The target is an HTH luxR-type domain-containing protein from Raoultella planticola, and the sequence used may be a single domain of it. The binder is a nanobody (VHH), numbered sequentially rather than by an antibody scheme. All structures and binding changes here are computed predictions, not observations.

Target sequence: MLHVIAALFDRSLRKSFLPCDIHLTPQEIVCLNWTSRGKTMPEIAIILGNTRRTVEFHLTNARQKLGVSSLPQAVAEALRRGIIN

Starting design: QVQLVESGGGLVQSGDSLRLSCTASGRISSFALMGWYRQAPGKRRELVADIIINGKTNYADSVKGRFTISRDNTKDTVYLQMNSLKPEDTAVYYCNAYSESRGEFYWGKGTQVTVSS

The starting design sits on a largely helical patch of the target. In CDR1, A32 lies against target I47 and L33 against target W34. In CDR2, I52 packs on target E43, I46 and I47, while D50 and K56 form salt bridges with target K39 and E43, respectively. In CDR3, Y98 contacts target W34, I47 and L48, E100 rests on target L48, and F105 covers target W34 and R37. Each candidate is made from, and compared with, the best design so far, called the incumbent.

## Candidate 1

Checked in silico, Y98->S looks like a downgrade in predicted binding. The CDR3 tyrosine lies across the nonpolar side chains of target W34, I47 and L48. Serine keeps a hydroxyl but gives up the ring, and probably leaves that surface uncovered. The variant has no reliable pose, so its new contacts are unknown.

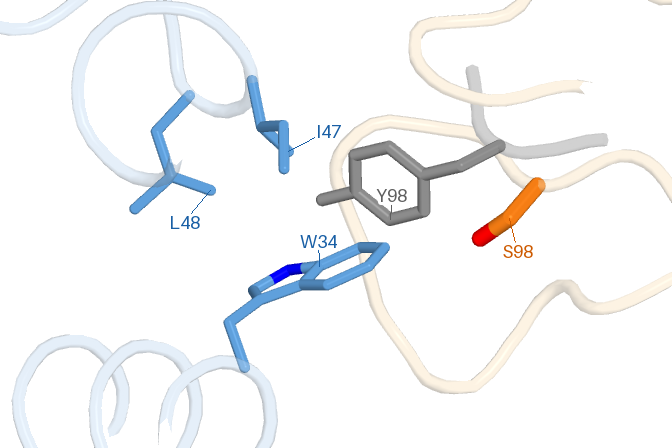
Y98->S beside target W34, I47 and L48, with the old side chain in gray, the new one in orange and target residues in blue. Only one of the repeated predictions is pictured each time, with dashes for its possible hydrogen bonds; the text follows the consensus of the predictions, so the two can differ.

## Candidate 2

Predicted binding strength for Y98->M is far lower than for the incumbent. Methionine is hydrophobic and fairly long, but it lacks a flat face to lay against target W34, I47 and L48. The model cannot place this variant with confidence. The result suggests that nonpolar character alone is not enough here.

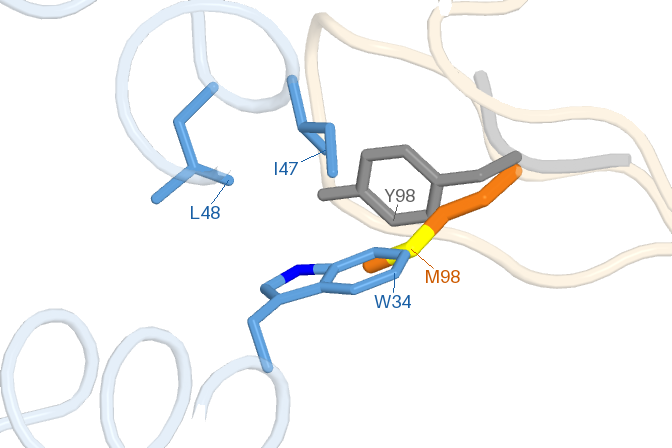
Y98->M laid onto the earlier design's pose, with target W34, I47 and L48.

## Candidate 3

Scored against the incumbent, Y98->I is predicted to bind far worse. Isoleucine branches close to the backbone and has less reach than tyrosine, and again no dependable pose emerges. Together with serine and methionine, it points to a need for an aromatic ring against target W34, I47 and L48. Y98 stays.

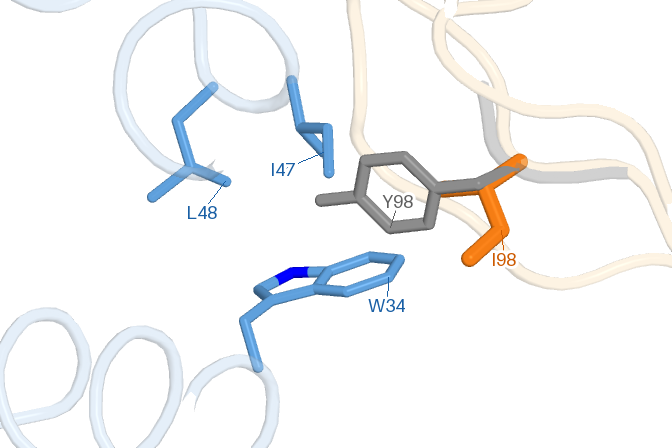
Y98->I laid onto the earlier design's pose, with target W34, I47 and L48.

## Candidate 4

In silico, D50->K/N58->D/F105->W looks like a large loss of predicted binding. In CDR2, D50 pairs with target K39, so lysine would replace an attraction with like charges. N58 only grazes the same target lysine, and tryptophan enlarges the CDR3 ring that meets target W34 and R37. The charge reversal is a plausible cause, but the pose is uncertain and no substitution is tested alone.

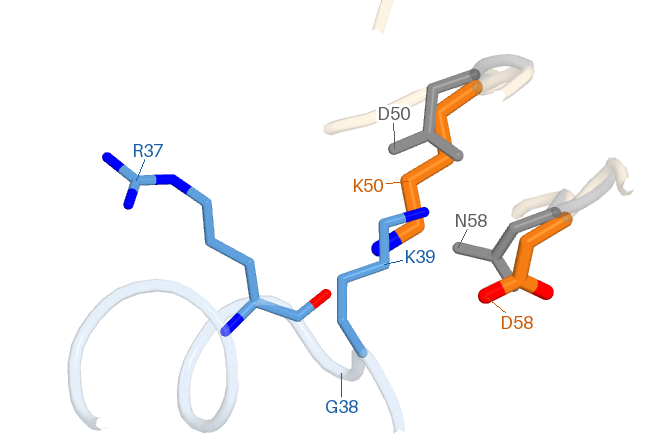
D50->K and N58->D laid onto the earlier design's pose, with target R37, G38 and K39.

## Candidate 5

Binding for A32->K is predicted to be far stronger than for the incumbent. This CDR1 position packs on target I47 both before and after. Binder L33 now reaches target I47 as well, while F105 loses its contact with target R37.

Lysine's long hydrocarbon stem can lie along a nonpolar side chain while its charged tip stays in water, which may give better coverage than alanine's methyl group. No new salt bridge appears, and the contacts only partly explain so large a gain. K32 is carried forward in the new incumbent.

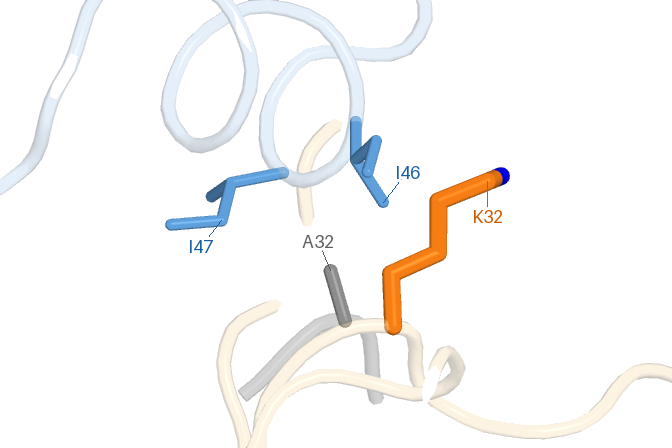
A32->K with target I46 and I47.

## Candidate 6

Set against the incumbent, I52->V/Y98->L/E100->K has far worse computed binding. Valine shortens the CDR2 side chain that meets target E43, I46 and I47. Leucine removes the ring from target W34 and I47, and lysine reverses the charge beside target L48. No trustworthy pose results. The earlier substitutions at 98 make the missing ring a likely contributor, though the other changes may matter too.

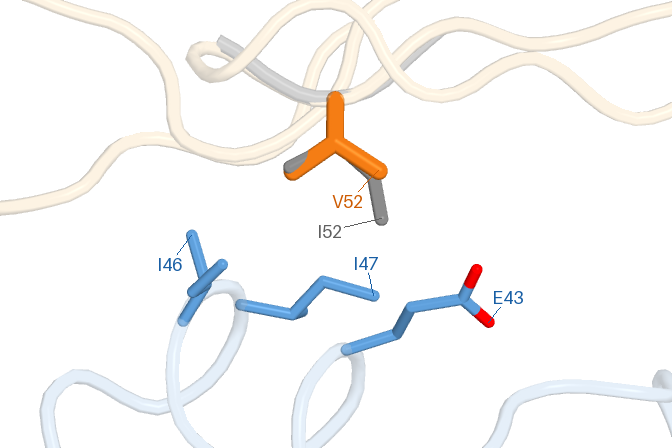
I52->V laid onto the earlier design's pose, with target E43, I46 and I47.

## Candidate 7

Checked computationally, I53->V/N54->P/Y98->N/F105->S looks like a major downgrade in predicted binding. In CDR2, I53 brushes target I46 and N54 packs on it, and proline would restrict that loop's backbone. In CDR3, both rings that contact target W34 become small polar groups. Stripping this cover from the tryptophan is probably costly, but the variant's placement is unresolved and the effects cannot be separated.

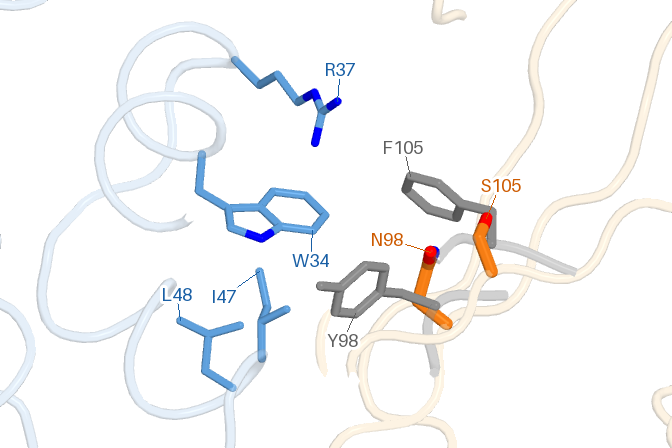
Y98->N and F105->S laid onto the earlier design's pose, with target W34, R37, I47 and L48.

## Candidate 8

Predicted binding strength for N58->Y is about level with the incumbent. The CDR2 asparagine makes only glancing contact with target K39, and tyrosine is similarly marginal against target R37 and K39. Elsewhere, binder K56 loses its salt bridge to target E43. A bigger side chain at this edge seems to add little, and N58 is kept.

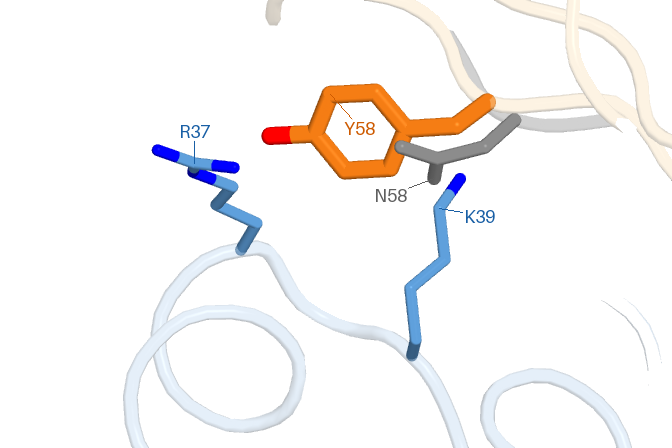
N58->Y with target R37 and K39.

## Candidate 9

Compared with the incumbent, K32->A/K56->R/N58->Y/E104->R is predicted to bind far worse. Alanine undoes the earlier gain at target I47. Arginine at 56 keeps the charge facing target E43 but changes its shape, Y58 was about neutral alone, and E104 in CDR3 has no steady contact to lose. No convincing pose is found. Losing K32 is the likeliest cause, given its effect in candidate 5, though the arginines are untested separately.

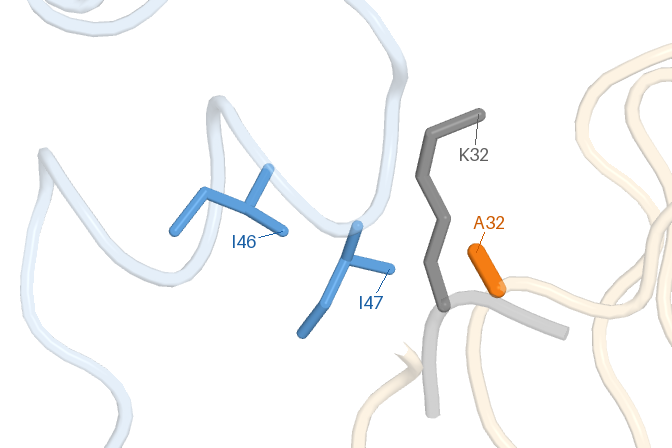
K32->A with target I46 and I47.

## Candidate 10

In silico, L33->I/E100->R/G103->L/F105->D looks like an upgrade in predicted binding. I33 keeps the CDR1 contacts with target W34 and I47, and R100 packs on target L48 as glutamate did. Leucine at 103 reaches target V30, where glycine had no steady contact. D105 gives up phenylalanine's packing on target W34 and forms a salt bridge with target R37. The binder's framework Y37 also gains a hydrogen bond to that target arginine.

CDR3 thus covers more nonpolar surface and offers an opposite charge to the arginine. Either could help, and no single substitution can take the credit. All four pass into the new incumbent.

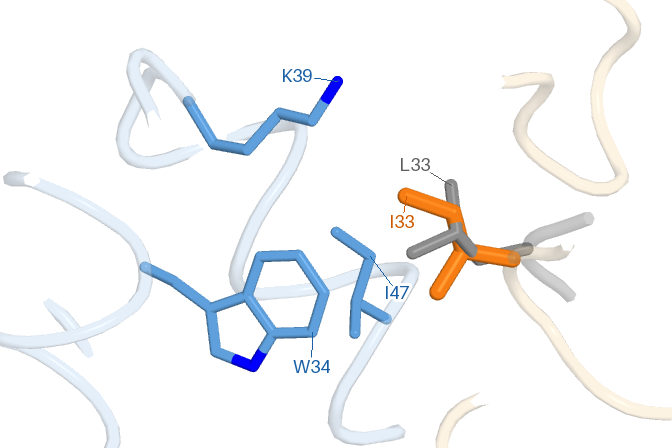
L33->I with target W34, K39 and I47.

## Candidate 11

For K32->E/Y98->T/L103->M, modelled binding is far weaker than the incumbent's. Glutamate shortens the stem against target I47 and reverses its charge. Threonine removes the ring from target W34, I47 and L48, and methionine replaces the leucine on target V30. The complex is not confidently modelled. The changes at 32 and 98 both disturb positions already seen to matter, so little can be concluded about M103.

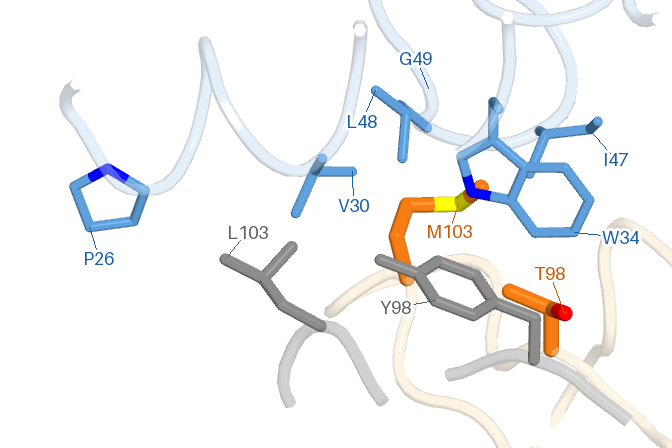
L103->M and Y98->T laid onto the earlier design's pose, with target P26, V30, W34, I47, L48 and G49.

## Candidate 12

Scored against the incumbent, R100->Y is predicted to bind far worse. Tyrosine still packs on target L48, so the contacts do not explain the drop. Glutamate and arginine have both served at this CDR3 position, and both are flexible with charged tips. A rigid ring may fit less well where the target's helix gives way to a loop. R100 stays.

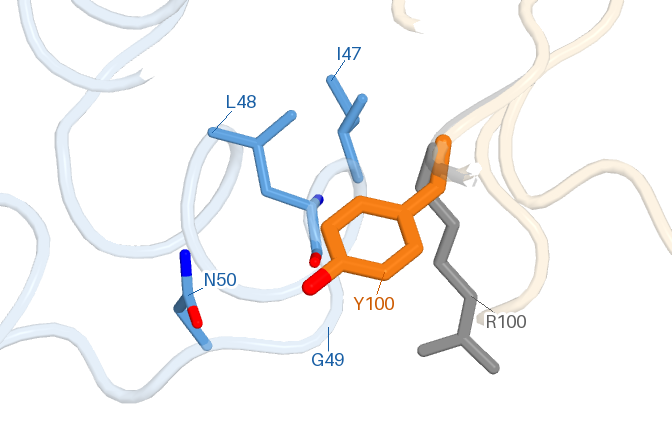
R100->Y with target I47, L48, G49 and N50.

## Candidate 13

Checked in silico, K56->Q/Y98->K/L103->M/D105->W looks like a steep fall in predicted binding. Glutamine and tryptophan remove the charges that pair with target E43 and R37. Lysine at 98 puts a charge in place of the ring on target W34, I47 and L48, and methionine again alters the contact with target V30. With no reliable pose, the loss cannot be divided among these changes.

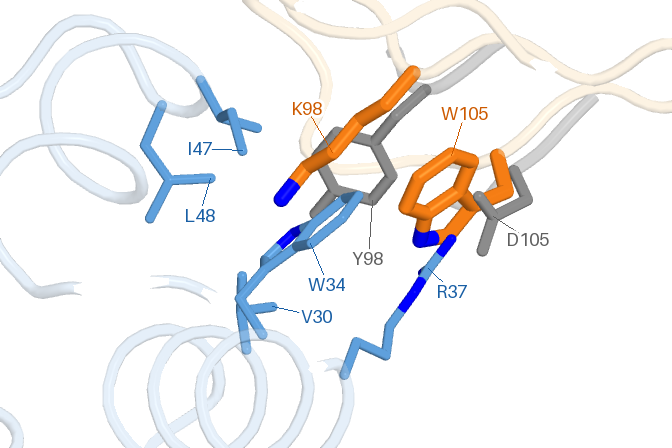
Y98->K and D105->W laid onto the earlier design's pose, with target V30, W34, R37, I47 and L48.

## Candidate 14

Predicted binding strength for I52->N falls far below the incumbent's. Isoleucine packs on target E43, I46 and I47, whereas the asparagine variant cannot be placed confidently. The two side chains are broadly similar in size, so polarity is the likely problem: an amide against the target's isoleucines would shed water with few hydrogen bonds in return.

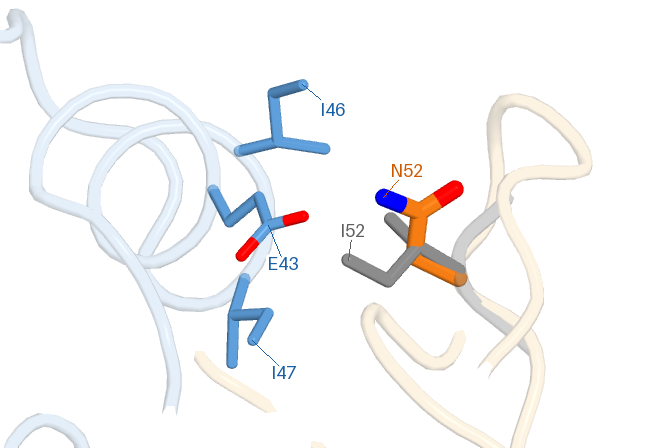
I52->N laid onto the earlier design's pose, with target E43, I46 and I47.

## Candidate 15

Against the incumbent, I33->L/I52->E/Y98->E/L103->N has far worse computed binding. L33 restores the starting residue at target W34 and I47. The other changes put charged or polar groups on nonpolar surface, with E52 also near the like charge of target E43, E98 facing target W34, I47 and L48, and N103 facing target V30. The pose is uncertain, but the outcome agrees with the single substitutions at 52 and 98.

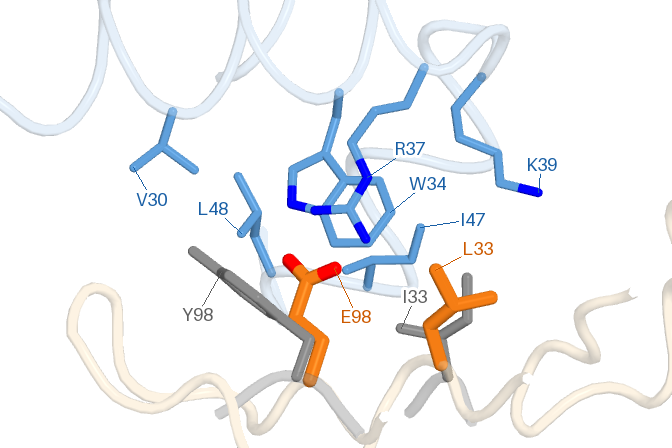
Y98->E and I33->L laid onto the earlier design's pose, with target V30, W34, R37, K39, I47 and L48.

## Candidate 16

In silico, I52->L/Y98->F/S101->R looks like a gain in predicted binding. L52 holds target E43 and I47 but no longer contacts target I46. F98 keeps the packing on target W34, I47 and L48 and adds target V30, while binder L103 extends to target P26. Position 101 in CDR3 has no steady contact before or after.

Phenylalanine preserves the ring and drops the hydroxyl, which may let it settle better into this nonpolar patch. That is an inference, since the substitutions arrive together. All three are carried forward.

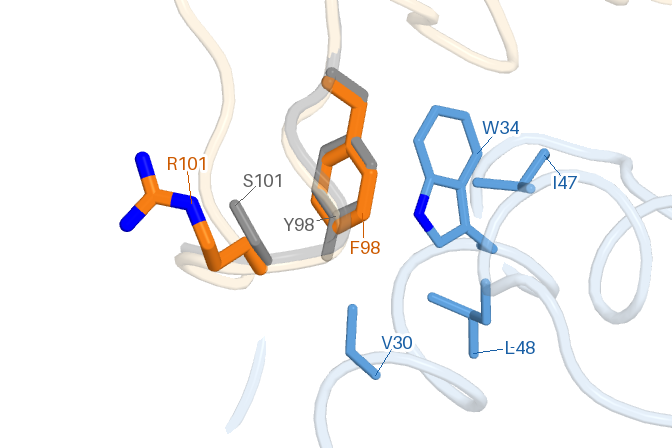
Y98->F and S101->R with target V30, W34, I47 and L48.

## The final design

Candidate 16 is the best overall, with a confidently modelled interface and predicted binding far better than the start. It carries A32->K/L33->I/I52->L/Y98->F/E100->R/S101->R/G103->L/F105->D.

Final sequence: QVQLVESGGGLVQSGDSLRLSCTASGRISSFKIMGWYRQAPGKRRELVADILINGKTNYADSVKGRFTISRDNTKDTVYLQMNSLKPEDTAVYYCNAFSRRRLEDYWGKGTQVTVSS

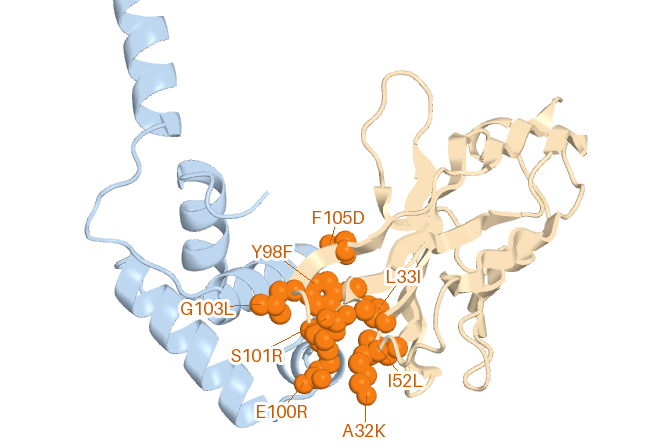
The whole final complex, with the target in pale blue, the binder in pale orange and side chains that differ from the start as orange spheres.

## What this target wants

The predictions favor broad coverage of the nonpolar patch formed by target V30, W34, I47 and L48. An aromatic ring at binder position 98, tyrosine or phenylalanine, sits at its center. Around it are aliphatic side chains at 33 and 52, and L103 reaching target P26 and V30. Lysine at 32, which ends up on target I46 and I47, gives the only gain traced to a single substitution.

At the rim, the favored design matches the target's charges: binder D50 with target K39, K56 with target E43, and D105 with target R37, which also hydrogen-bonds to binder Y37. None of these pairs is tested by a single substitution. Flexible R100 packs on target L48 and G49 and hydrogen-bonds to the backbone of target L48.

The predictions argue most clearly against a nonaromatic residue at 98, polar asparagine at 52 and tyrosine at 100. Removing or reversing the paired charges also looks risky, though that evidence comes only from combined substitutions.